Interviewer: The target is oxidase ustYa from Pleosporales: MGFQQIPDPSQYHDLPTPIVWPGATVFTTSMTHQLHCLFAVVEVYSGLKANHPLPEDHHWHMIHCFDYMRQAIMCSADMSLEGLETTFPDHNGGSDGWDSKHVCKDYGEVRKWLEGVRAYDDQEIF

The starting minibinder is: MSSYSSKQKSEIVIRLFKTFLELFRVSGLDTESNRKRLLNSMKDLAEAVGADPDASIRLEEIYRQ

Here is the predicted structure of the unmutated complex.
Amino acid sequence: MGFQQIPDPSQYHDLPTPIVWPGATVFTTSMTHQLHCLFAVVEVYSGLKANHPLPEDHHWHMIHCFDYMRQAIMCSADMSLEGLETTFPDHNGGSDGWDSKHVCKDYGEVRKWLEGVRAYDDQEIF
Amino acid sequence: MSSYSSKQKSEIVIRLFKTFLELFRVSGLDTESNRKRLLNSMKDLAEAVGADPDASIRLEEIYRQ
């Protein structure tokens, strides 16, 4: 999970209870948490298919990630309409969502912010 | 039935790998141990979904950069 250190917490309204590390007070963001959940699902799926050992707590991690991502999807509630697929046509008359248009945040600005507040470069994934 | 070719599956796996590499970089998780864990998971994913055999080679090339 990615962590960020907020330089001036007093400028924010309603911050949650912070995580206390040695020498730091940190938070995570919902977006990076969601992407970490996606990676965790990929790791467990691919490991199961390959018959590789899975992380010790993968059962808990999977139910947590499913519920977290469910809530995040519902909170975002992206109502972009999907029609006939034209980017990757498969001739079945359906939709795979690749041709829909969305109003998105500027991800370049999101990345820049995350790079400015990252806490450490040497954390391990649990 | 499924419309994704093995080459399209390779491209999806490669895009996921690059996304997770960037996630690790901006999240303070960019360690050799974490990158290797990610690489191995992506190789397993490529095999699981039937991606083109070149996917593992391309993943290794990106990993070494």

Designer: Every structure and binding verdict here comes from computation, not experiment.

Interviewer: Are binder changes G28S and L38I expected to increase affinity?

Designer: Yes, an increase is expected. In the binder's loop, S28 keeps glycine's backbone hydrogen bond with target Q123, and now touches Y120 and bonds to its backbone. I38 meets target F39 as leucine did. Neither change is isolated, and both enter the template, our best design so far.

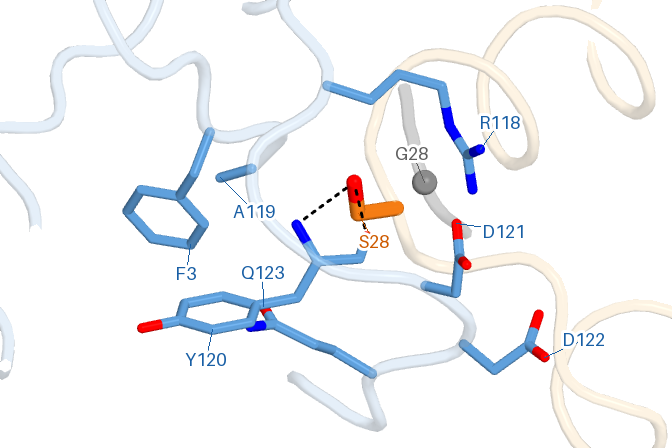
G28S near target Y120 and Q123, with the old side chain gray, the new orange and target residues blue. Throughout, dashed lines are the polar contacts of just the one model drawn; the description keeps to bonds found in a majority of the models.

Interviewer: Does the L23G, S27A variant show enhanced predicted affinity?

Designer: No, diminished. In the binder's first helix, L23 rests against target T32, L35 and H36, whereas glycine only grazes L35. Alanine also lacks serine's hydrogen bond to target H36.

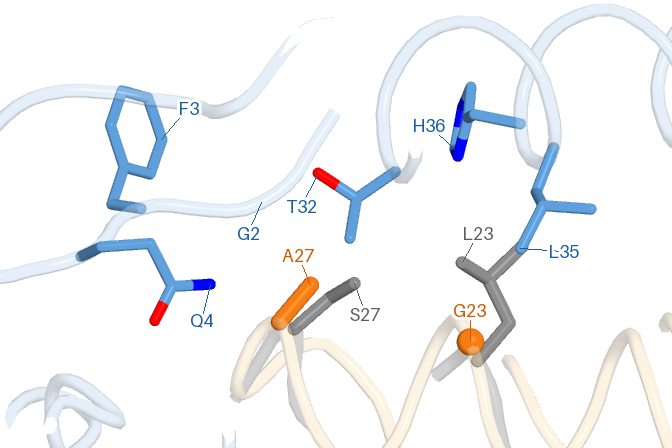
L23G and S27A near target T32, L35 and H36.

Interviewer: Is the L23F, R25K version a better binder in the model?

Designer: No, a poorer one. Phenylalanine reaches no new partners, and lysine loses arginine's salt bridge with target E115. Either could be responsible.

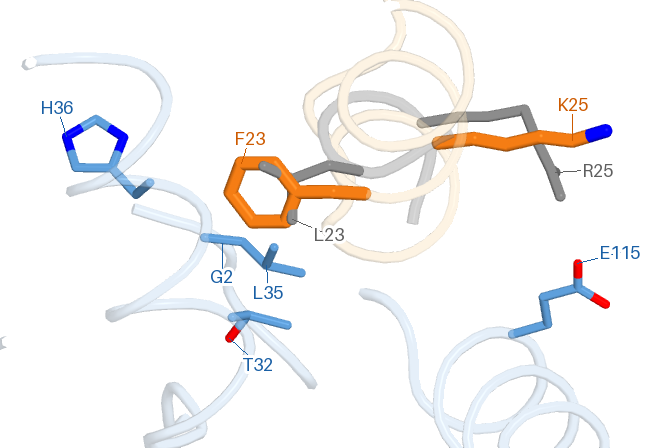
L23F and R25K near target L35 and E115.

Interviewer: Suppose we swap in Y4V and F20L. Is that a predicted upgrade?

Designer: No, a downgrade. Near the binder's N-terminus, valine cannot make tyrosine's hydrogen bond to target W98. On the first helix, F20 spans target L38, F39 and V42, but leucine reaches only F39, probably leaving that hydrophobic patch underfilled.

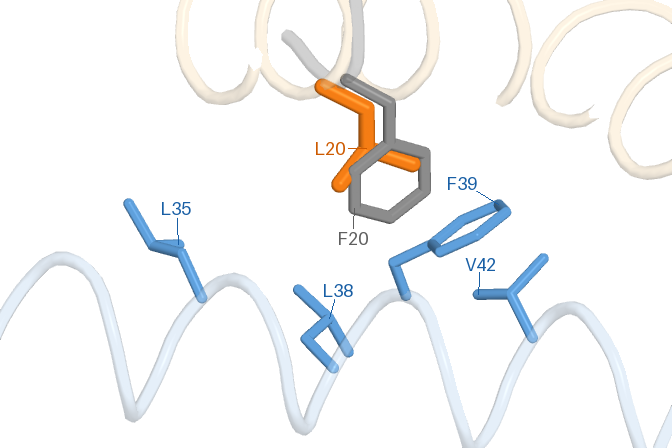
F20L near target L38, F39 and V42.

Interviewer: How would you classify S27L?

Designer: As affinity-reducing, by prediction. Leucine trades serine's hydrogen bond to target H36 for contact with T32 and a backbone bond with F3, while binder S28 leaves target Y120. With both gains and losses, the contacts don't settle why.

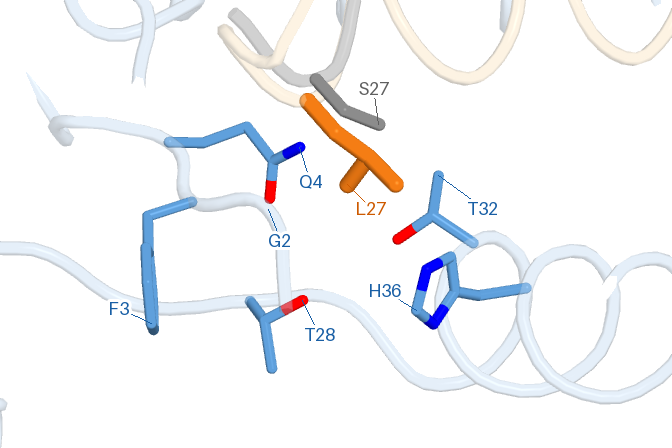
S27L near target F3, T32 and H36.

Interviewer: Is binding predicted to be better with L23N and D30S?

Designer: Yes, better. N23 keeps leucine's contacts with target T32 and L35, and its amide bonds to the T32 backbone. In the loop, serine removes a negative charge near target D122, and a backbone bond forms there. Both plausibly help, and the pair joins the template.

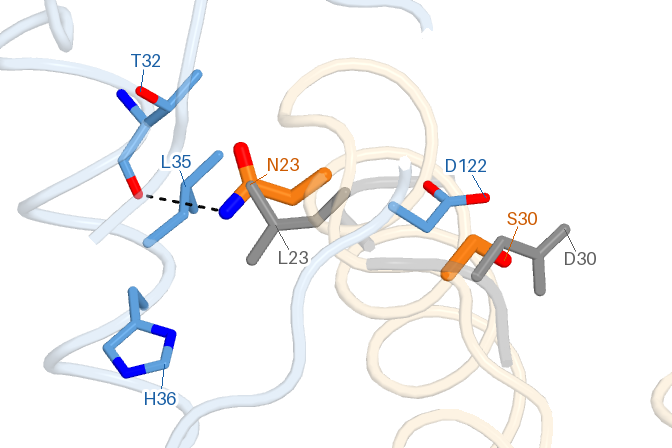
L23N and D30S near target T32 and D122.

Interviewer: Should F20N with M42N increase affinity?

Designer: No, a large decrease is expected, and no reliable bound arrangement emerges. Binder F20 and second-helix M42 both cover target F39 and V42 in the template. Small polar amides probably suit that greasy surface badly.

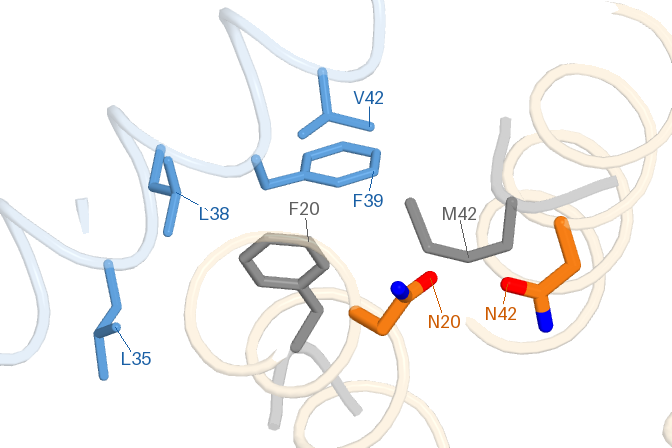
F20N and M42N overlaid on the template's pose, near target F39 and V42.

Interviewer: Do F20R and R25Y enhance computed affinity?

Designer: No, they diminish it. R20 pairs with target E43 but gives up L38 and V42. Y25 exchanges a salt bridge for packing on target E115, R118 and F126. The binder shifts, and its F24 loses contact with target H36, F39 and I125.

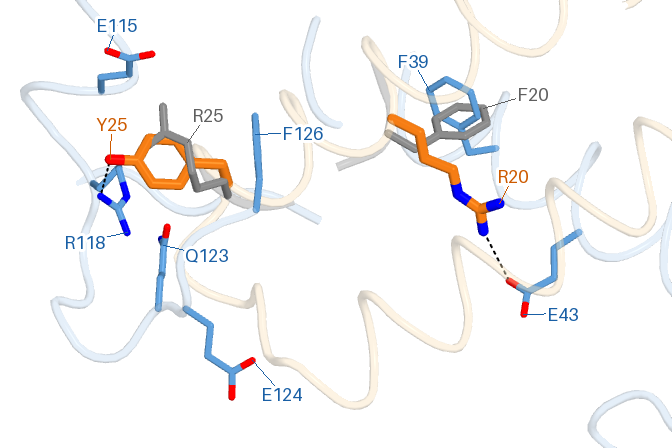
F20R and R25Y near target F39, E43 and R118.

Interviewer: Does the model make T19L with S27W a better binder?

Designer: No, it's on par, so the template stays. L19 touches target L35 as threonine did. Tryptophan spreads beyond serine's reach to target M1, T32, H33 and H36 and bonds to T28 and T32, yet the extra contact brings no net benefit.

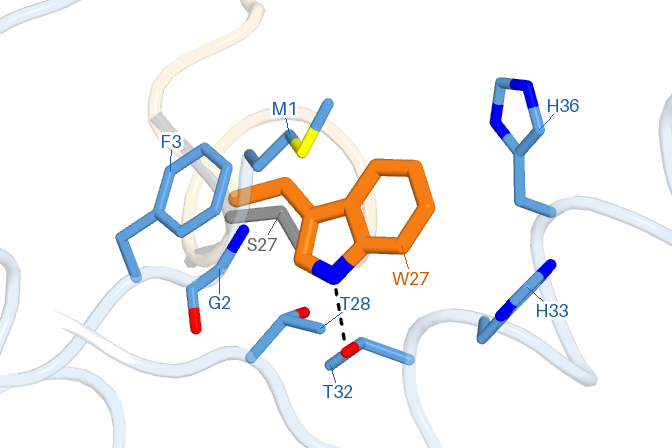
S27W near target T28, T32 and H36.

Interviewer: Would F20Y and F24V be an upgrade?

Designer: More of a wash, the prediction says, and neither is kept. Y20 still covers target L38 and F39, though not V42. V24 touches target F126 in place of H36, F39 and I125. Position 24 seems adaptable, at least alongside an aromatic 20.

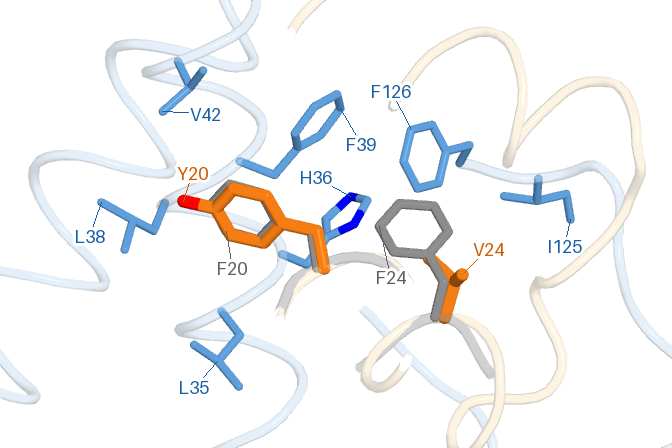
F20Y and F24V near target F39 and F126.

Interviewer: How does the model classify N23P with L29I?

Designer: Strongly affinity-reducing. Proline gives up asparagine's hold on target T32 and L35, and may distort the helix. In the loop, L29 touches target F3, Q123 and I125, but isoleucine finds no lasting partner. The binder also moves.

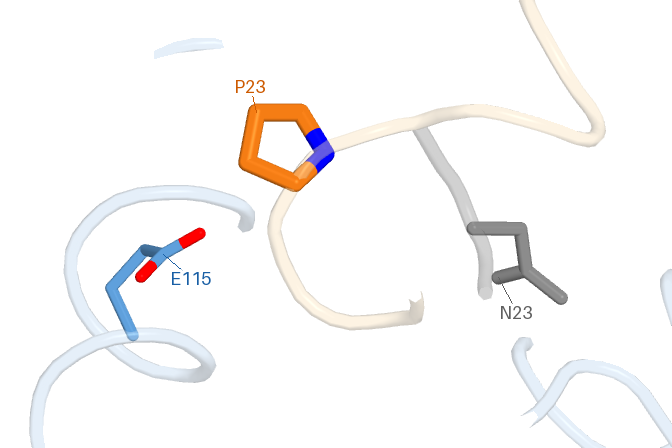
N23P near target E115, with the old binder overlaid on the new pose.

Interviewer: Does the binder do better with Y4S and V26E?

Designer: No, predicted binding is far worse, with no dependable pose. Y4 only brushes target W98 in this template, while first-helix V26 sits against target L114. Putting a carboxylate by that leucine, near acidic E115, is the likelier problem, though it isn't isolated.

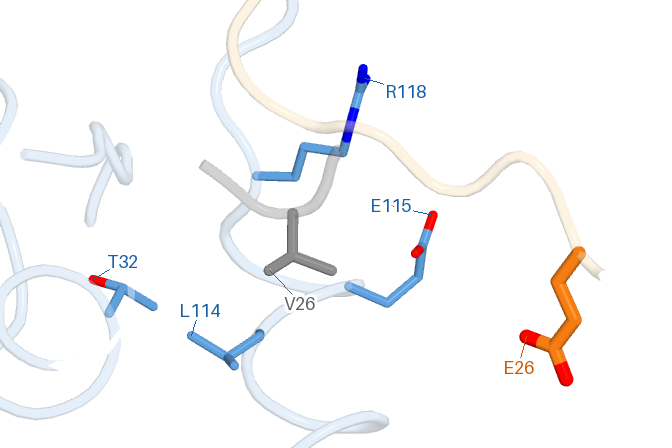
V26E overlaid on the template's pose, near target L114 and E115.

Interviewer: Is A48K expected to raise affinity?

Designer: No, a decrease is expected. This second-helix alanine touches target K49. Lysine adds a bond to its backbone and reaches A50, but binder D44 loses target A50 and binder L45 loses target V42. The longer chain may unsettle its neighbours.

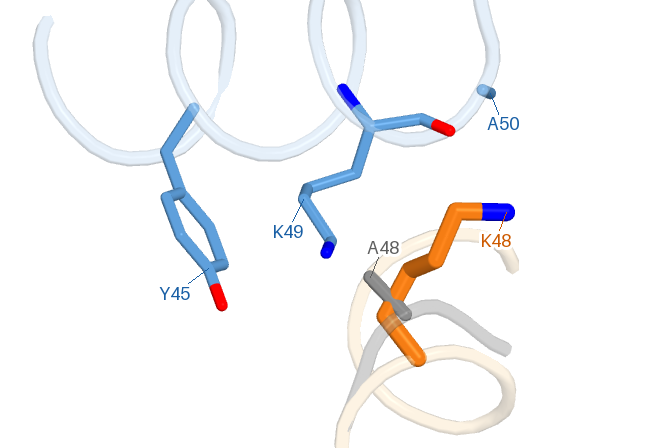
A48K near target K49 and A50.

Interviewer: Does R25Y alone show enhanced predicted affinity?

Designer: Yes, enhanced, and it enters the template. Arginine pairs with target E115 but lies near positively charged R118. Tyrosine drops both interactions, hydrogen-bonds to R118 and packs against R118, E124 and I125. The salt bridge appears dispensable, and F20R now looks like the liability in the earlier pair.

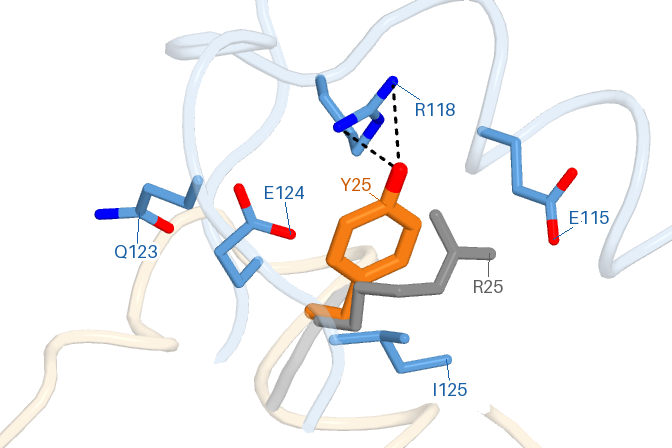
R25Y near target E115, R118 and I125.

Interviewer: Is the S28I, S56K version predicted to be the better binder?

Designer: No, a much poorer one. S28 nestles against target W21, A119 and Y120, bonding to the backbone of the last two. Isoleucine has no hydroxyl and touches G2 and Q123 instead. Third-helix S56 only skims target F126 and lysine holds nothing, so I suspect position 28.

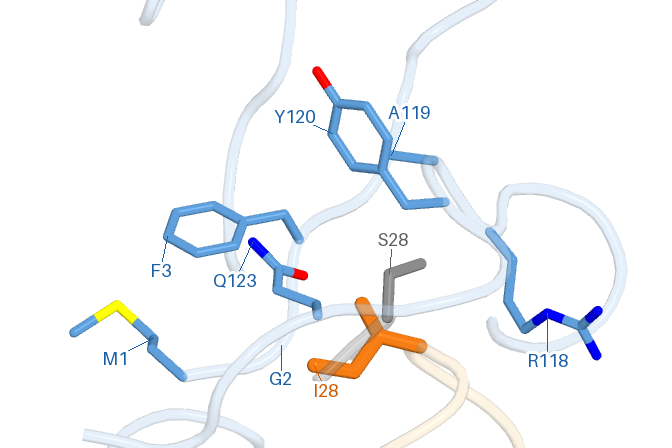
S28I near target A119, Y120 and Q123.

Interviewer: Suppose L45V goes in. Is that an upgrade?

Designer: No, a predicted downgrade. From the second helix, leucine lies against target V42 and Y45. Valine, apparently too short, only grazes V42 and S46.

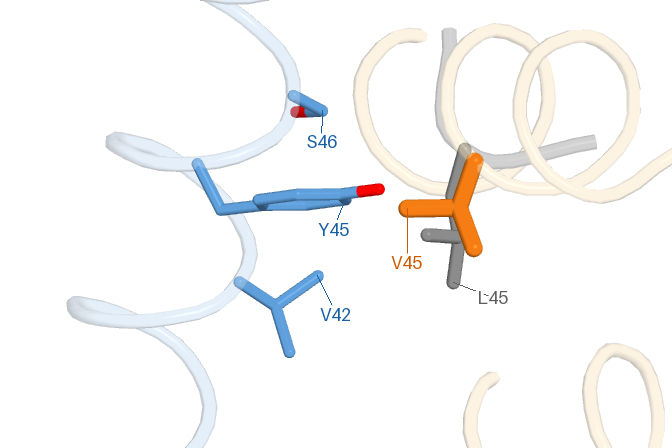
L45V near target V42 and Y45.

Interviewer: Where does F17N with Y63I fall?

Designer: It's computed to be affinity-reducing. First-helix F17 covers target F39 and V42, and third-helix Y63 covers target I125 and F126. Neither replacement keeps a steady contact, so two hydrophobic patches each lose a ring.

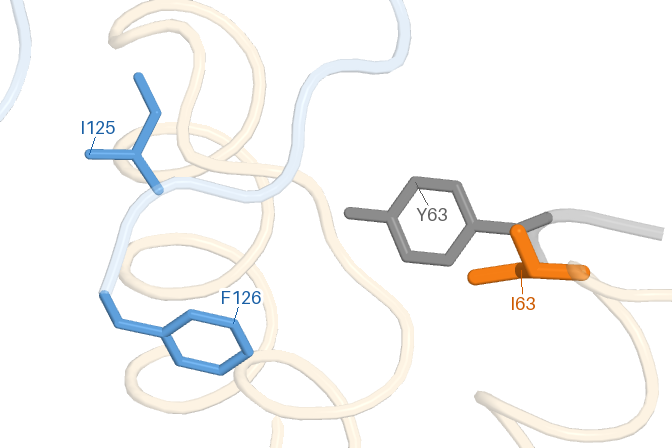
Y63I near target I125 and F126.

Interviewer: Is modelled binding better with Y25E?

Designer: No, worse. Glutamate might seem a natural partner for target R118, but only a backbone bond forms. Tyrosine's packing on R118, E124 and I125 disappears, suggesting the ring matters more than an opposite charge.

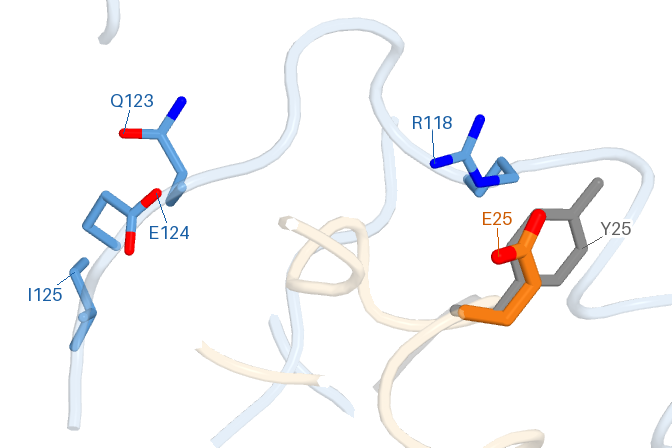
Y25E near target R118, E124 and I125.

Interviewer: Are V26K and I38V expected to increase affinity?

Designer: No, a large decrease is expected. Lysine loses valine's packing on target L114 and E115 and its backbone bond to Q4, and the binder shifts. V38 still meets target F39. With both charges now appearing in poor variants, position 26 probably needs to stay nonpolar.

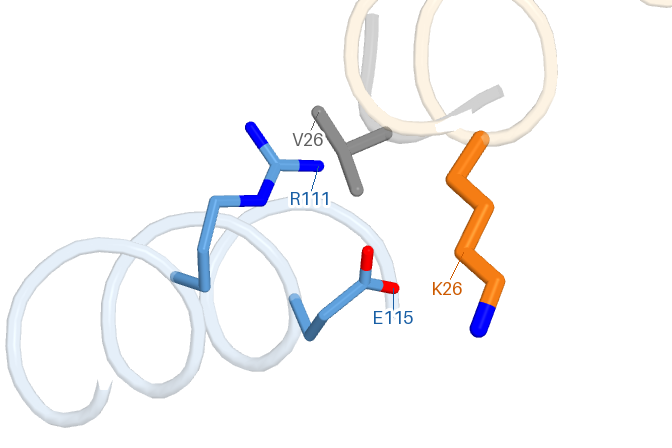
V26K near target R111 and E115, with the old binder overlaid on the new pose.

Interviewer: Which design comes out best?

Designer: The one carrying L23N, R25Y, G28S, D30S and L38I, confidently modelled and predicted to bind far better than the start: MSSYSSKQKSEIVIRLFKTFLENFYVSSLSTESNRKRILNSMKDLAEAVGADPDASIRLEEIYRQ

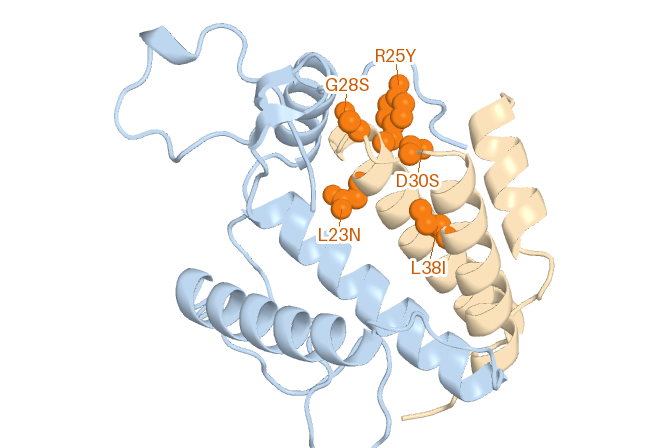
The final complex, target pale blue and binder pale orange, with changed side chains as orange spheres.

Interviewer: What does this target want from a binder?

Designer: The predictions favor hydrophobic cover for the target's helical face from L38 to Y45: aromatics at binder positions 17 and 20, and leucine's reach at 45. They also favor a compact nonpolar residue at 26 against target L114, and tyrosines at 25 and 63 against the target's C-terminal stretch.

Where target backbone is available, they favor small polar binder residues: asparagine at 23 for target T32, serine at 28 for A119 and Y120, and serine at 30 beside the acidic tail. Most of these preferences come from paired changes, so they are less certain than those at 25 and 45.

They disfavor charge at binder positions 20 and 26, glutamate at 25, glycine or proline at 23, isoleucine at 28 and lysine at 48. Extra contacts alone, as with tryptophan at 27, do not guarantee better predicted binding.